# Mutating a minibinder against a putative lyase

The target is a putative lyase from Betaproteobacteria.

Target sequence: MKSTIIRHHHTALICSDYTVSKKFYTEILGFTVLAEHYRAERLSYKLDLGIGQDYVLELFSFPNPPPRVSYPAEACGLRHIAFVVENPAAWREQLLQQNVVCEDLRVDEFTGKTFFFIRDPDDLPIEFYEV

Starting binder: STEIQDIIYKLHVQIQKDNPGLSREEIKEKLLETLREALEERGYSEEEIREAEEFYRKKGKQYIDLAYHQLAQ

In silico complex, binder last:
Amino acid sequence: MKSTIIRHHHTALICSDYTVSKKFYTEILGFTVLAEHYRAERLSYKLDLGIGQDYVLELFSFPNPPPRVSYPAEACGLRHIAFVVENPAAWREQLLQQNVVCEDLRVDEFTGKTFFFIRDPDDLPIEFYEV
Amino acid sequence: STEIQDIIYKLHVQIQKDNPGLSREEIKEKLLETLREALEERGYSEEEIREAEEFYRKKGKQYIDLAYHQLAQ
């Protein structure tokens, strides 16, 4: 009997301002709060976020975390996260109306599908890609 | 307006592509000069242009970072 990876479970993120990031992910991007815990010993929130009930993101707050490396420099490690949306053009328009800064809508030359990027409140690139 | 936001971003991509050695402050200055001209050519009112410039002064870092990310791909 062998054991293998079955599916992605979640990705964990660090935020510098919990209130700002919770609002961004829940109110602007529409993720569902599945669980929320405050860890007084660590001055840290842990927020579990889902697409509907499907757990996808774990958000941790920490006091004064080091910022991400600014472009044009790039550090090793996670470069971005990506989510599927039905219509990237329409989604991009919705985000622009909420004053979210968005990259150009582009076409993936290998799939023919559309996509674009934003950044979260701590400069993590987030990609939205056509279903 | 979302049209103005698109204009700002496309100008950033072009400026940063054509001028890879500029500092972040130099990019912002060049964007503001170029933005006014671009909006005047498109017939936006003086009030709309001033509002766009004020919006941009608050968001400029975000635009610079996104344009760098896009150009690095």

All structures and outcomes here are computed, with each verdict resting on a predicted interface score rather than an experiment.

## Step 1: Q70E

Problem: The starting binder cannot be placed reliably on the target, so its Gln70, in helix 3, has no known partners. What does Q70E do?

Solution: The mutant is inferior by the score. Its placement is also uncertain, so contacts cannot explain why.

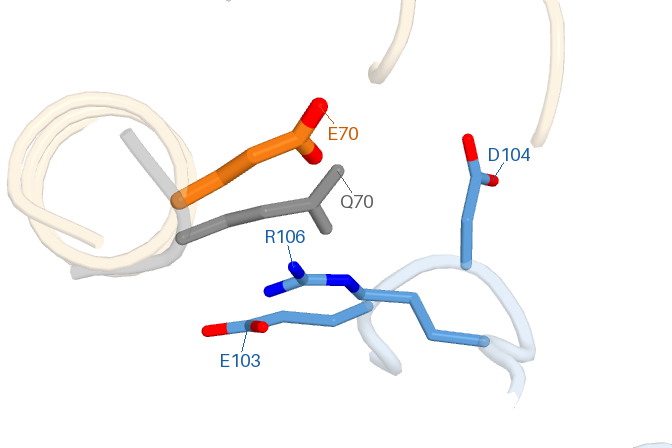
Q70E with target Glu103, Asp104 and Arg106; in close-ups the old side chain is gray, the new one orange and target residues blue. Here and below, any dashes link polar atoms that lie close in one sampled model; only those that persist from model to model count as bonds in the text.

## Step 2: Y9M

Problem: Binder Tyr9, in helix 1, likewise has no assignable contacts. How does Y9M fare?

Solution: The predicted gain is large, and this becomes the current lead. The binder now has a defined position, with Met9 against target Cys102 and Glu103. A flexible, nonpolar chain may fit where a rigid ring cannot.

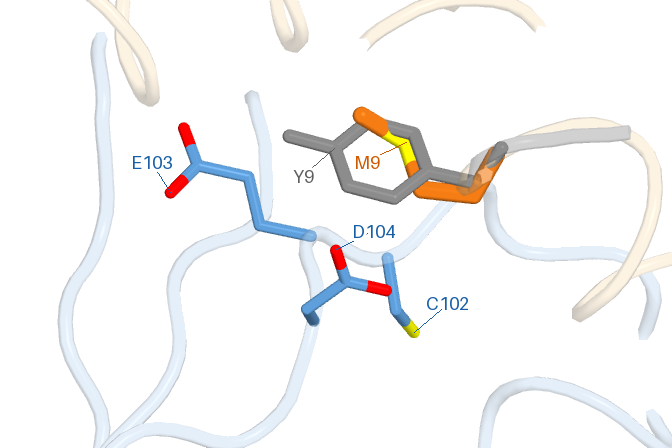
Y9M with target Cys102, Glu103 and Asp104.

## Step 3: Q70E

Problem: In the current lead, Gln70 touches target Glu103, Asp104 and Arg106, and hydrogen-bonds to Asp104's side chain and backbone. What does Q70E do here?

Solution: It is predicted to destabilize the complex. Glu70 keeps only the backbone bond and brings negative charge near Glu103 and Asp104, which probably repel it.

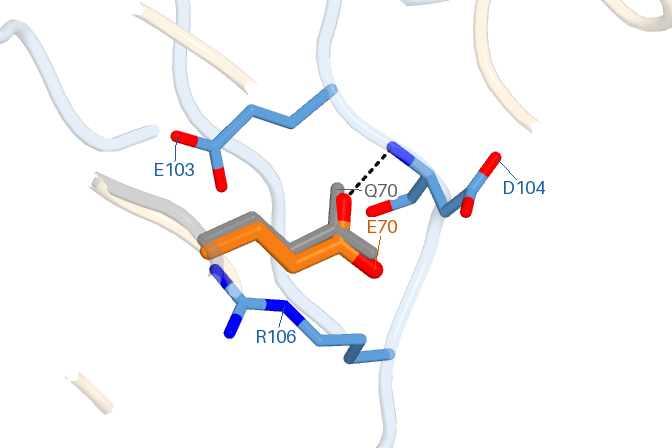
Q70E with target Glu103, Asp104 and Arg106.

## Step 4: T2L

Problem: Binder Thr2, in helix 1, hydrogen-bonds to target Glu93 and touches Leu96 and Gln97. What follows from T2L?

Solution: The result is a predicted loss. Leu2 meets the same three residues but has no hydroxyl for Glu93, suggesting that the hydrogen bond matters.

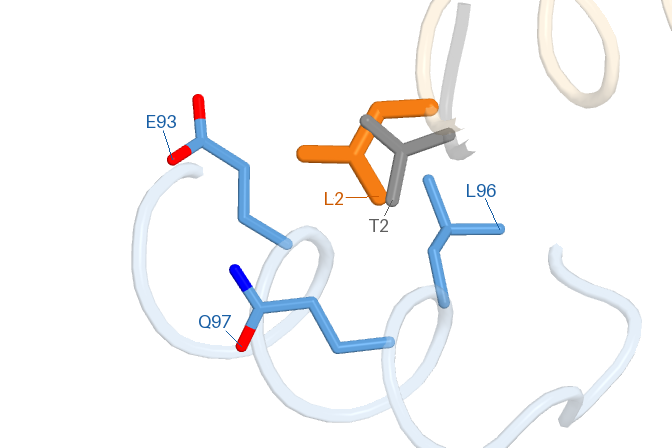
T2L with target Glu93, Leu96 and Gln97.

## Step 5: L66K

Problem: Binder Leu66, in helix 3, rests against target Val101, Cys102, Glu103, Ile118 and Arg119. How does L66K compare?

Solution: It is inferior by the score. Lys66 retains only Val101, Glu103 and Arg119. Binder Gln70 gains a backbone hydrogen bond with Arg106, but Phe55, Lys59 and Lys61 lose contacts, including Lys61's salt bridge to target Asp123. The long, charged chain may displace helix 3.

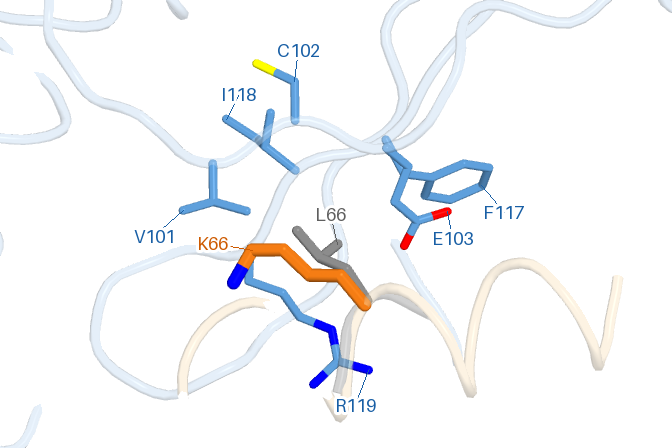
L66K with target Val101, Cys102, Glu103, Ile118 and Arg119.

## Step 6: Q5R

Problem: Binder Gln5, in helix 1, touches target Leu96 and hydrogen-bonds to its backbone. What happens with Q5R?

Solution: A loss is predicted. Arg5 keeps both interactions and adds a hydrogen bond to target Asn99, so the contacts leave this unexplained.

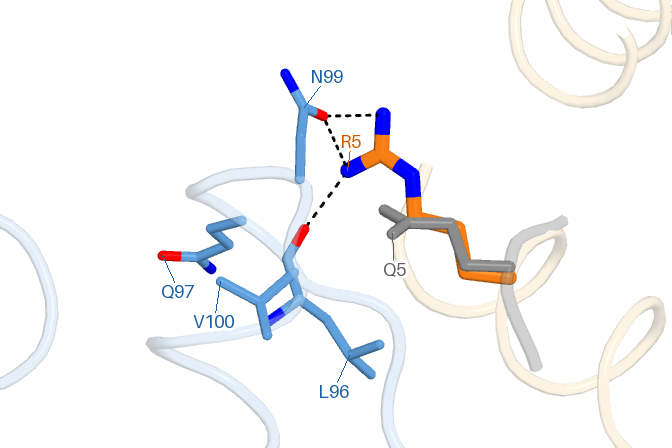
Q5R with target Leu96 and Asn99.

## Step 7: Q73E

Problem: The binder's last residue, Gln73, only grazes target Arg79 and Arg106. What is the effect of Q73E?

Solution: The score is essentially unchanged, and Gln73 stays. Glu73 forms salt bridges with both arginines and touches target Phe117, but at a mobile chain end these may be worth little.

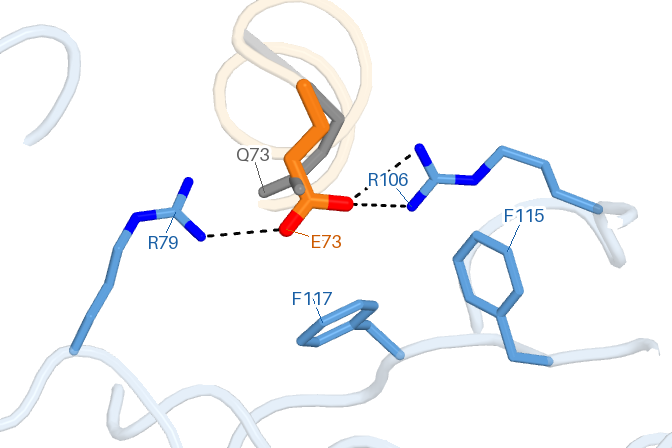
Q73E with target Arg79, Arg106 and Phe117.

## Step 8: D65L

Problem: Binder Asp65, in helix 3, lies against target Arg119 and near the like-charged Asp123. What does D65L change?

Solution: The prediction is neutral, so Asp65 remains. Leu65 still touches Arg119. Removing the charge may relieve repulsion from Asp123 while sacrificing attraction to Arg119.

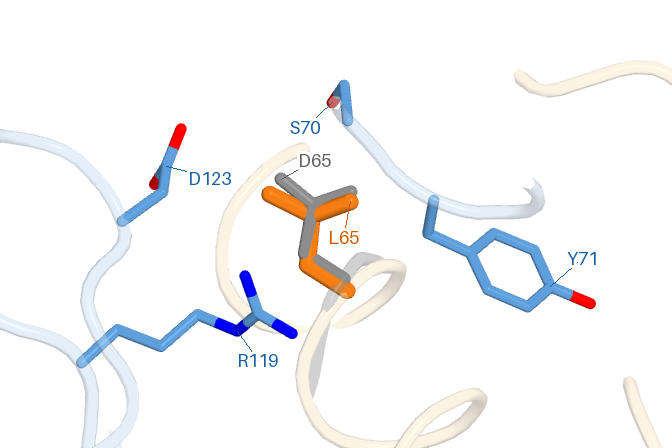
D65L with target Arg119 and Asp123.

## Step 9: Q5Y

Problem: Binder Gln5 still hydrogen-bonds to the backbone of target Leu96. How does Q5Y fare?

Solution: This mutation is predicted to destabilize the complex. Tyr5 touches Leu96 but trades the backbone bond for one to Asn99, while binder Leu66 leaves target Ile118. The ring may be too bulky.

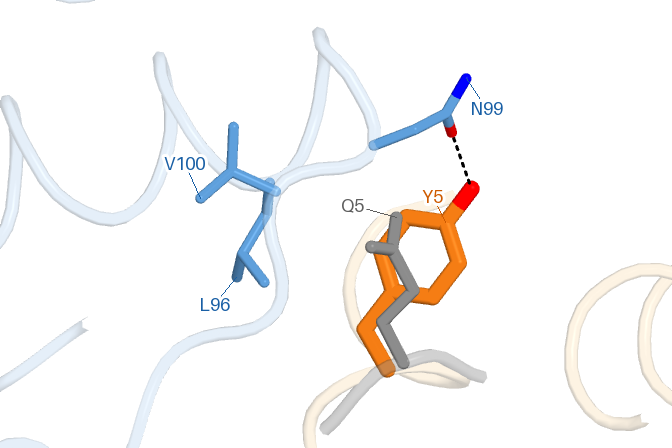
Q5Y with target Leu96, Asn99 and Val100.

## Step 10: K10N

Problem: Binder Lys10, in helix 1, forms a salt bridge with target Asp104. What comes of K10N?

Solution: The mutant is inferior by the score. Short and uncharged, Asn10 scarcely reaches Asp104, and the missing ion pair is the likely cost.

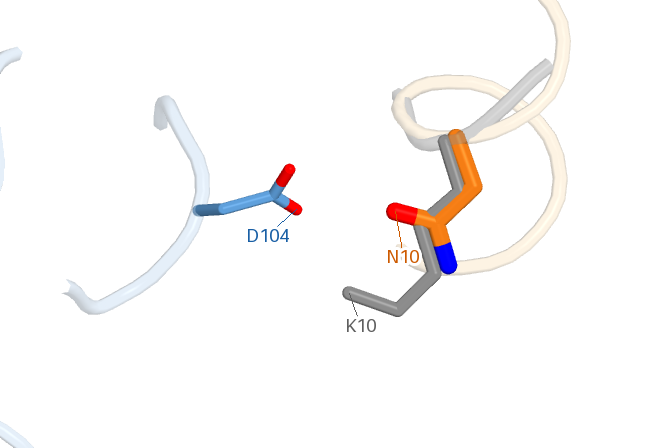
K10N with target Asp104.

## Step 11: Q62A

Problem: Binder Gln62, in helix 3, sits against target Val101. What does Q62A do?

Solution: It gives a predicted gain and joins Y9M in the current lead. Ala62 still touches Val101, and binder Gln70 adds a backbone hydrogen bond with target Glu103. A small, helix-favoring residue plausibly suits the nonpolar valine better.

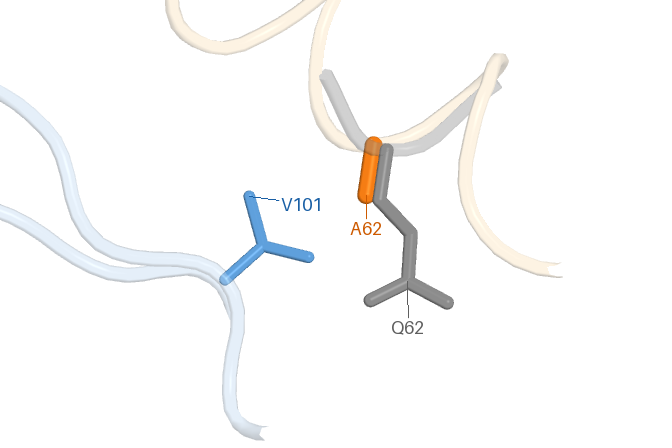
Q62A with target Val101.

## Step 12: T2S

Problem: Binder Thr2 contacts target Glu93, Leu96 and Gln97, hydrogen-bonding to the first. How does T2S compare?

Solution: The two are about level by the score, and Thr2 stays. Ser2 keeps the Glu93 bond and Leu96 contact, while binder Asp65 gains a salt bridge to target Arg119. Taken with T2L, this suggests the hydroxyl matters more than bulk.

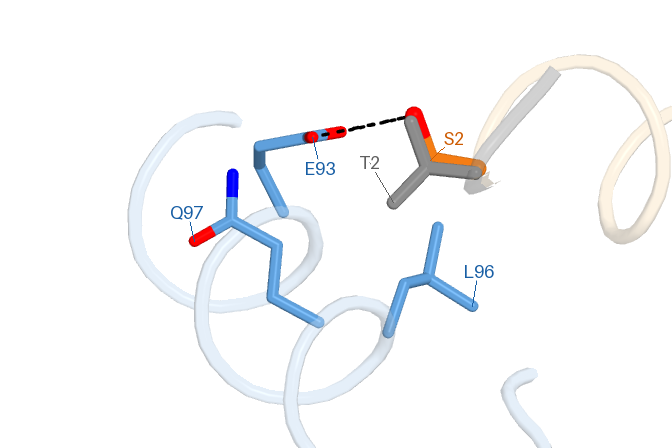
T2S with target Glu93, Leu96 and Gln97.

## Step 13: L66A

Problem: Binder Leu66 now touches target Val101, Cys102, Glu103, Phe117, Ile118 and Arg119. What follows from L66A?

Solution: The mutant is superior by the score and becomes the current lead. Ala66 merely brushes Val101, Glu103 and Arg119, and binder Gln70 loses its Arg106 contact and backbone bond with Glu103. These losses do not explain the gain; perhaps leucine crowds the site.

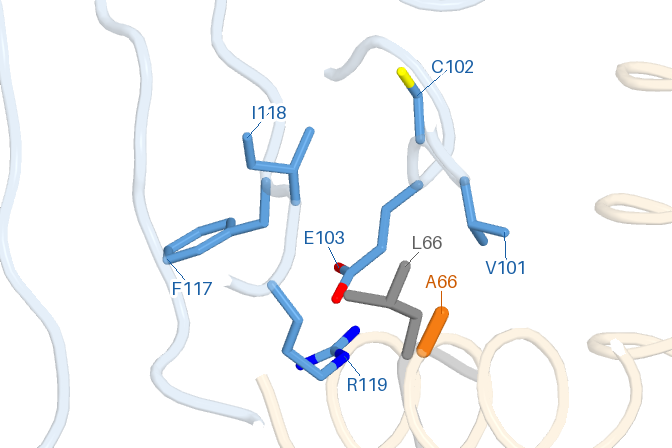
L66A with target Val101, Cys102, Glu103, Phe117, Ile118 and Arg119.

## Step 14: Q5N

Problem: Q5N shortens the binder side chain that hydrogen-bonds to target Leu96's backbone. What is the result?

Solution: It is a predicted loss. Asn5 still touches Leu96 but bonds to Cys102's backbone instead. Binder Ala66 gains contact with Glu103, yet Thr2 leaves Gln97, Met9 leaves Cys102, Lys10 loses its salt bridge, and Asp6 nears the like-charged Asp104. Helix 1 appears to shift.

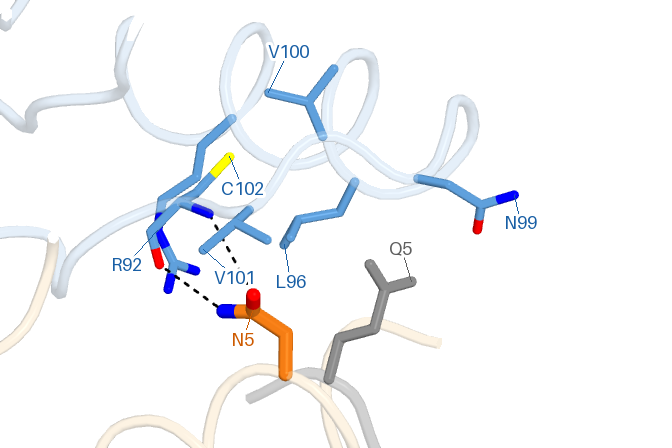
Q5N with target Leu96 and Cys102.

## Step 15: R24M

Problem: Binder Arg24, in helix 2, hydrogen-bonds to the backbone of target Tyr71. What happens with R24M?

Solution: The predicted loss is large, and the binder can no longer be placed reliably. Methionine's side chain cannot donate that bond, which may be an anchor, although an effect on the binder's fold is also possible.

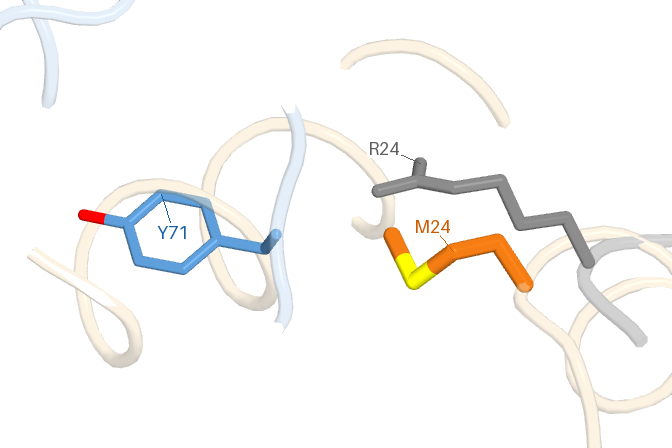
R24M, laid onto the earlier design's pose, with target Tyr71.

## Step 16: K59E

Problem: Binder Lys59, in helix 3, touches target Val101 and hydrogen-bonds to Asn99's backbone. How does K59E fare?

Solution: The charge reversal is predicted to destabilize the complex. Glu59 makes no lasting target contact, and binder Phe55 leaves Asn99. Glutamate probably lacks both the reach and the donor group needed.

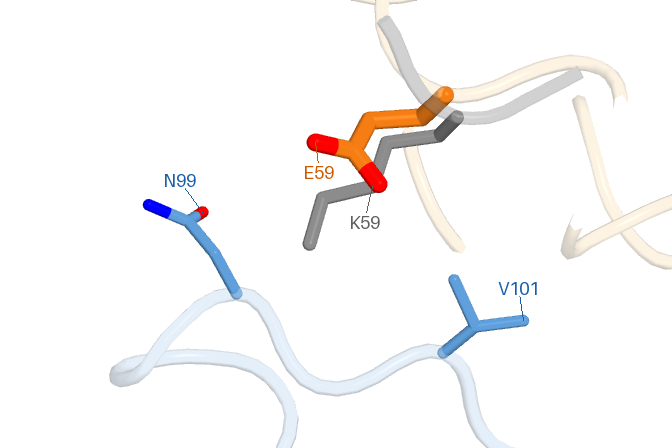
K59E with target Asn99 and Val101.

## Step 17: A66T

Problem: Binder Ala66 lightly contacts target Val101, Glu103 and Arg119. What does A66T do?

Solution: It is inferior by the score, although Thr66 sits more firmly against Val101 and Glu103 and binder Gln70 regains its backbone bond with Glu103. Together with the leucine and lysine results, this suggests limited room; threonine also suits helices less well.

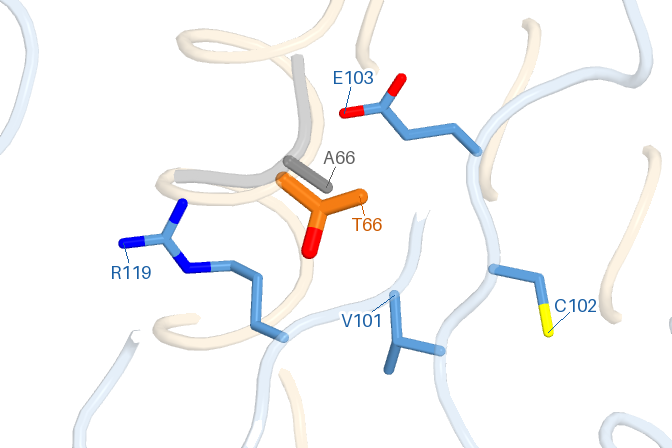
A66T with target Val101, Cys102, Glu103 and Arg119.

## What this target wants

The best design carries Y9M, Q62A and L66A. It is far superior to the start by the score, and its interface is predicted with confidence.

Final binder: STEIQDIIMKLHVQIQKDNPGLSREEIKEKLLETLREALEERGYSEEEIREAEEFYRKKGKAYIDAAYHQLAQ

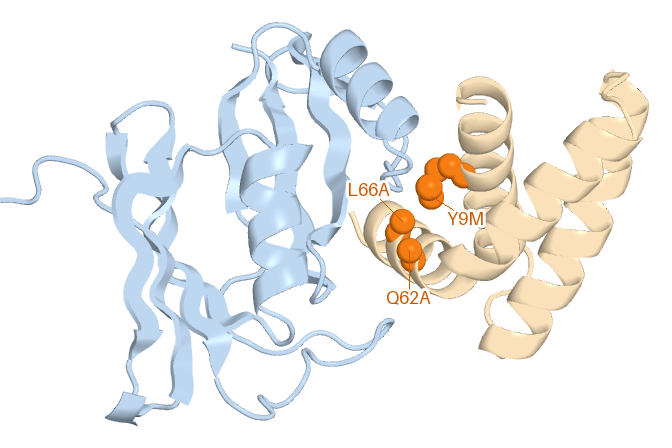
The final complex, with the target pale blue, the binder pale orange and side chains that differ from the start as orange spheres.

The predictions favor a binder that holds the target's Asn99 to Asp104 loop with two helices. Helix 1 does best with a hydroxyl at position 2 for target Glu93, glutamine at 5 for Leu96's backbone, methionine at 9 against Cys102 and Glu103, and lysine at 10 for Asp104. Helix 3 does best with lysine at 59 for Asn99's backbone, alanines at 62 and 66 near Val101, and neutral glutamine at 70 for Asp104. From helix 2, Arg24 is favored for Tyr71's backbone.

Binder positions 65 and 73 tolerate the substitutions tried. The predictions disfavor acids at binder positions 59 and 70, tyrosine at 9, larger residues at 66, and dropping the hydrogen-bond donors at 2 and 24. Added contacts alone do not ensure a predicted gain.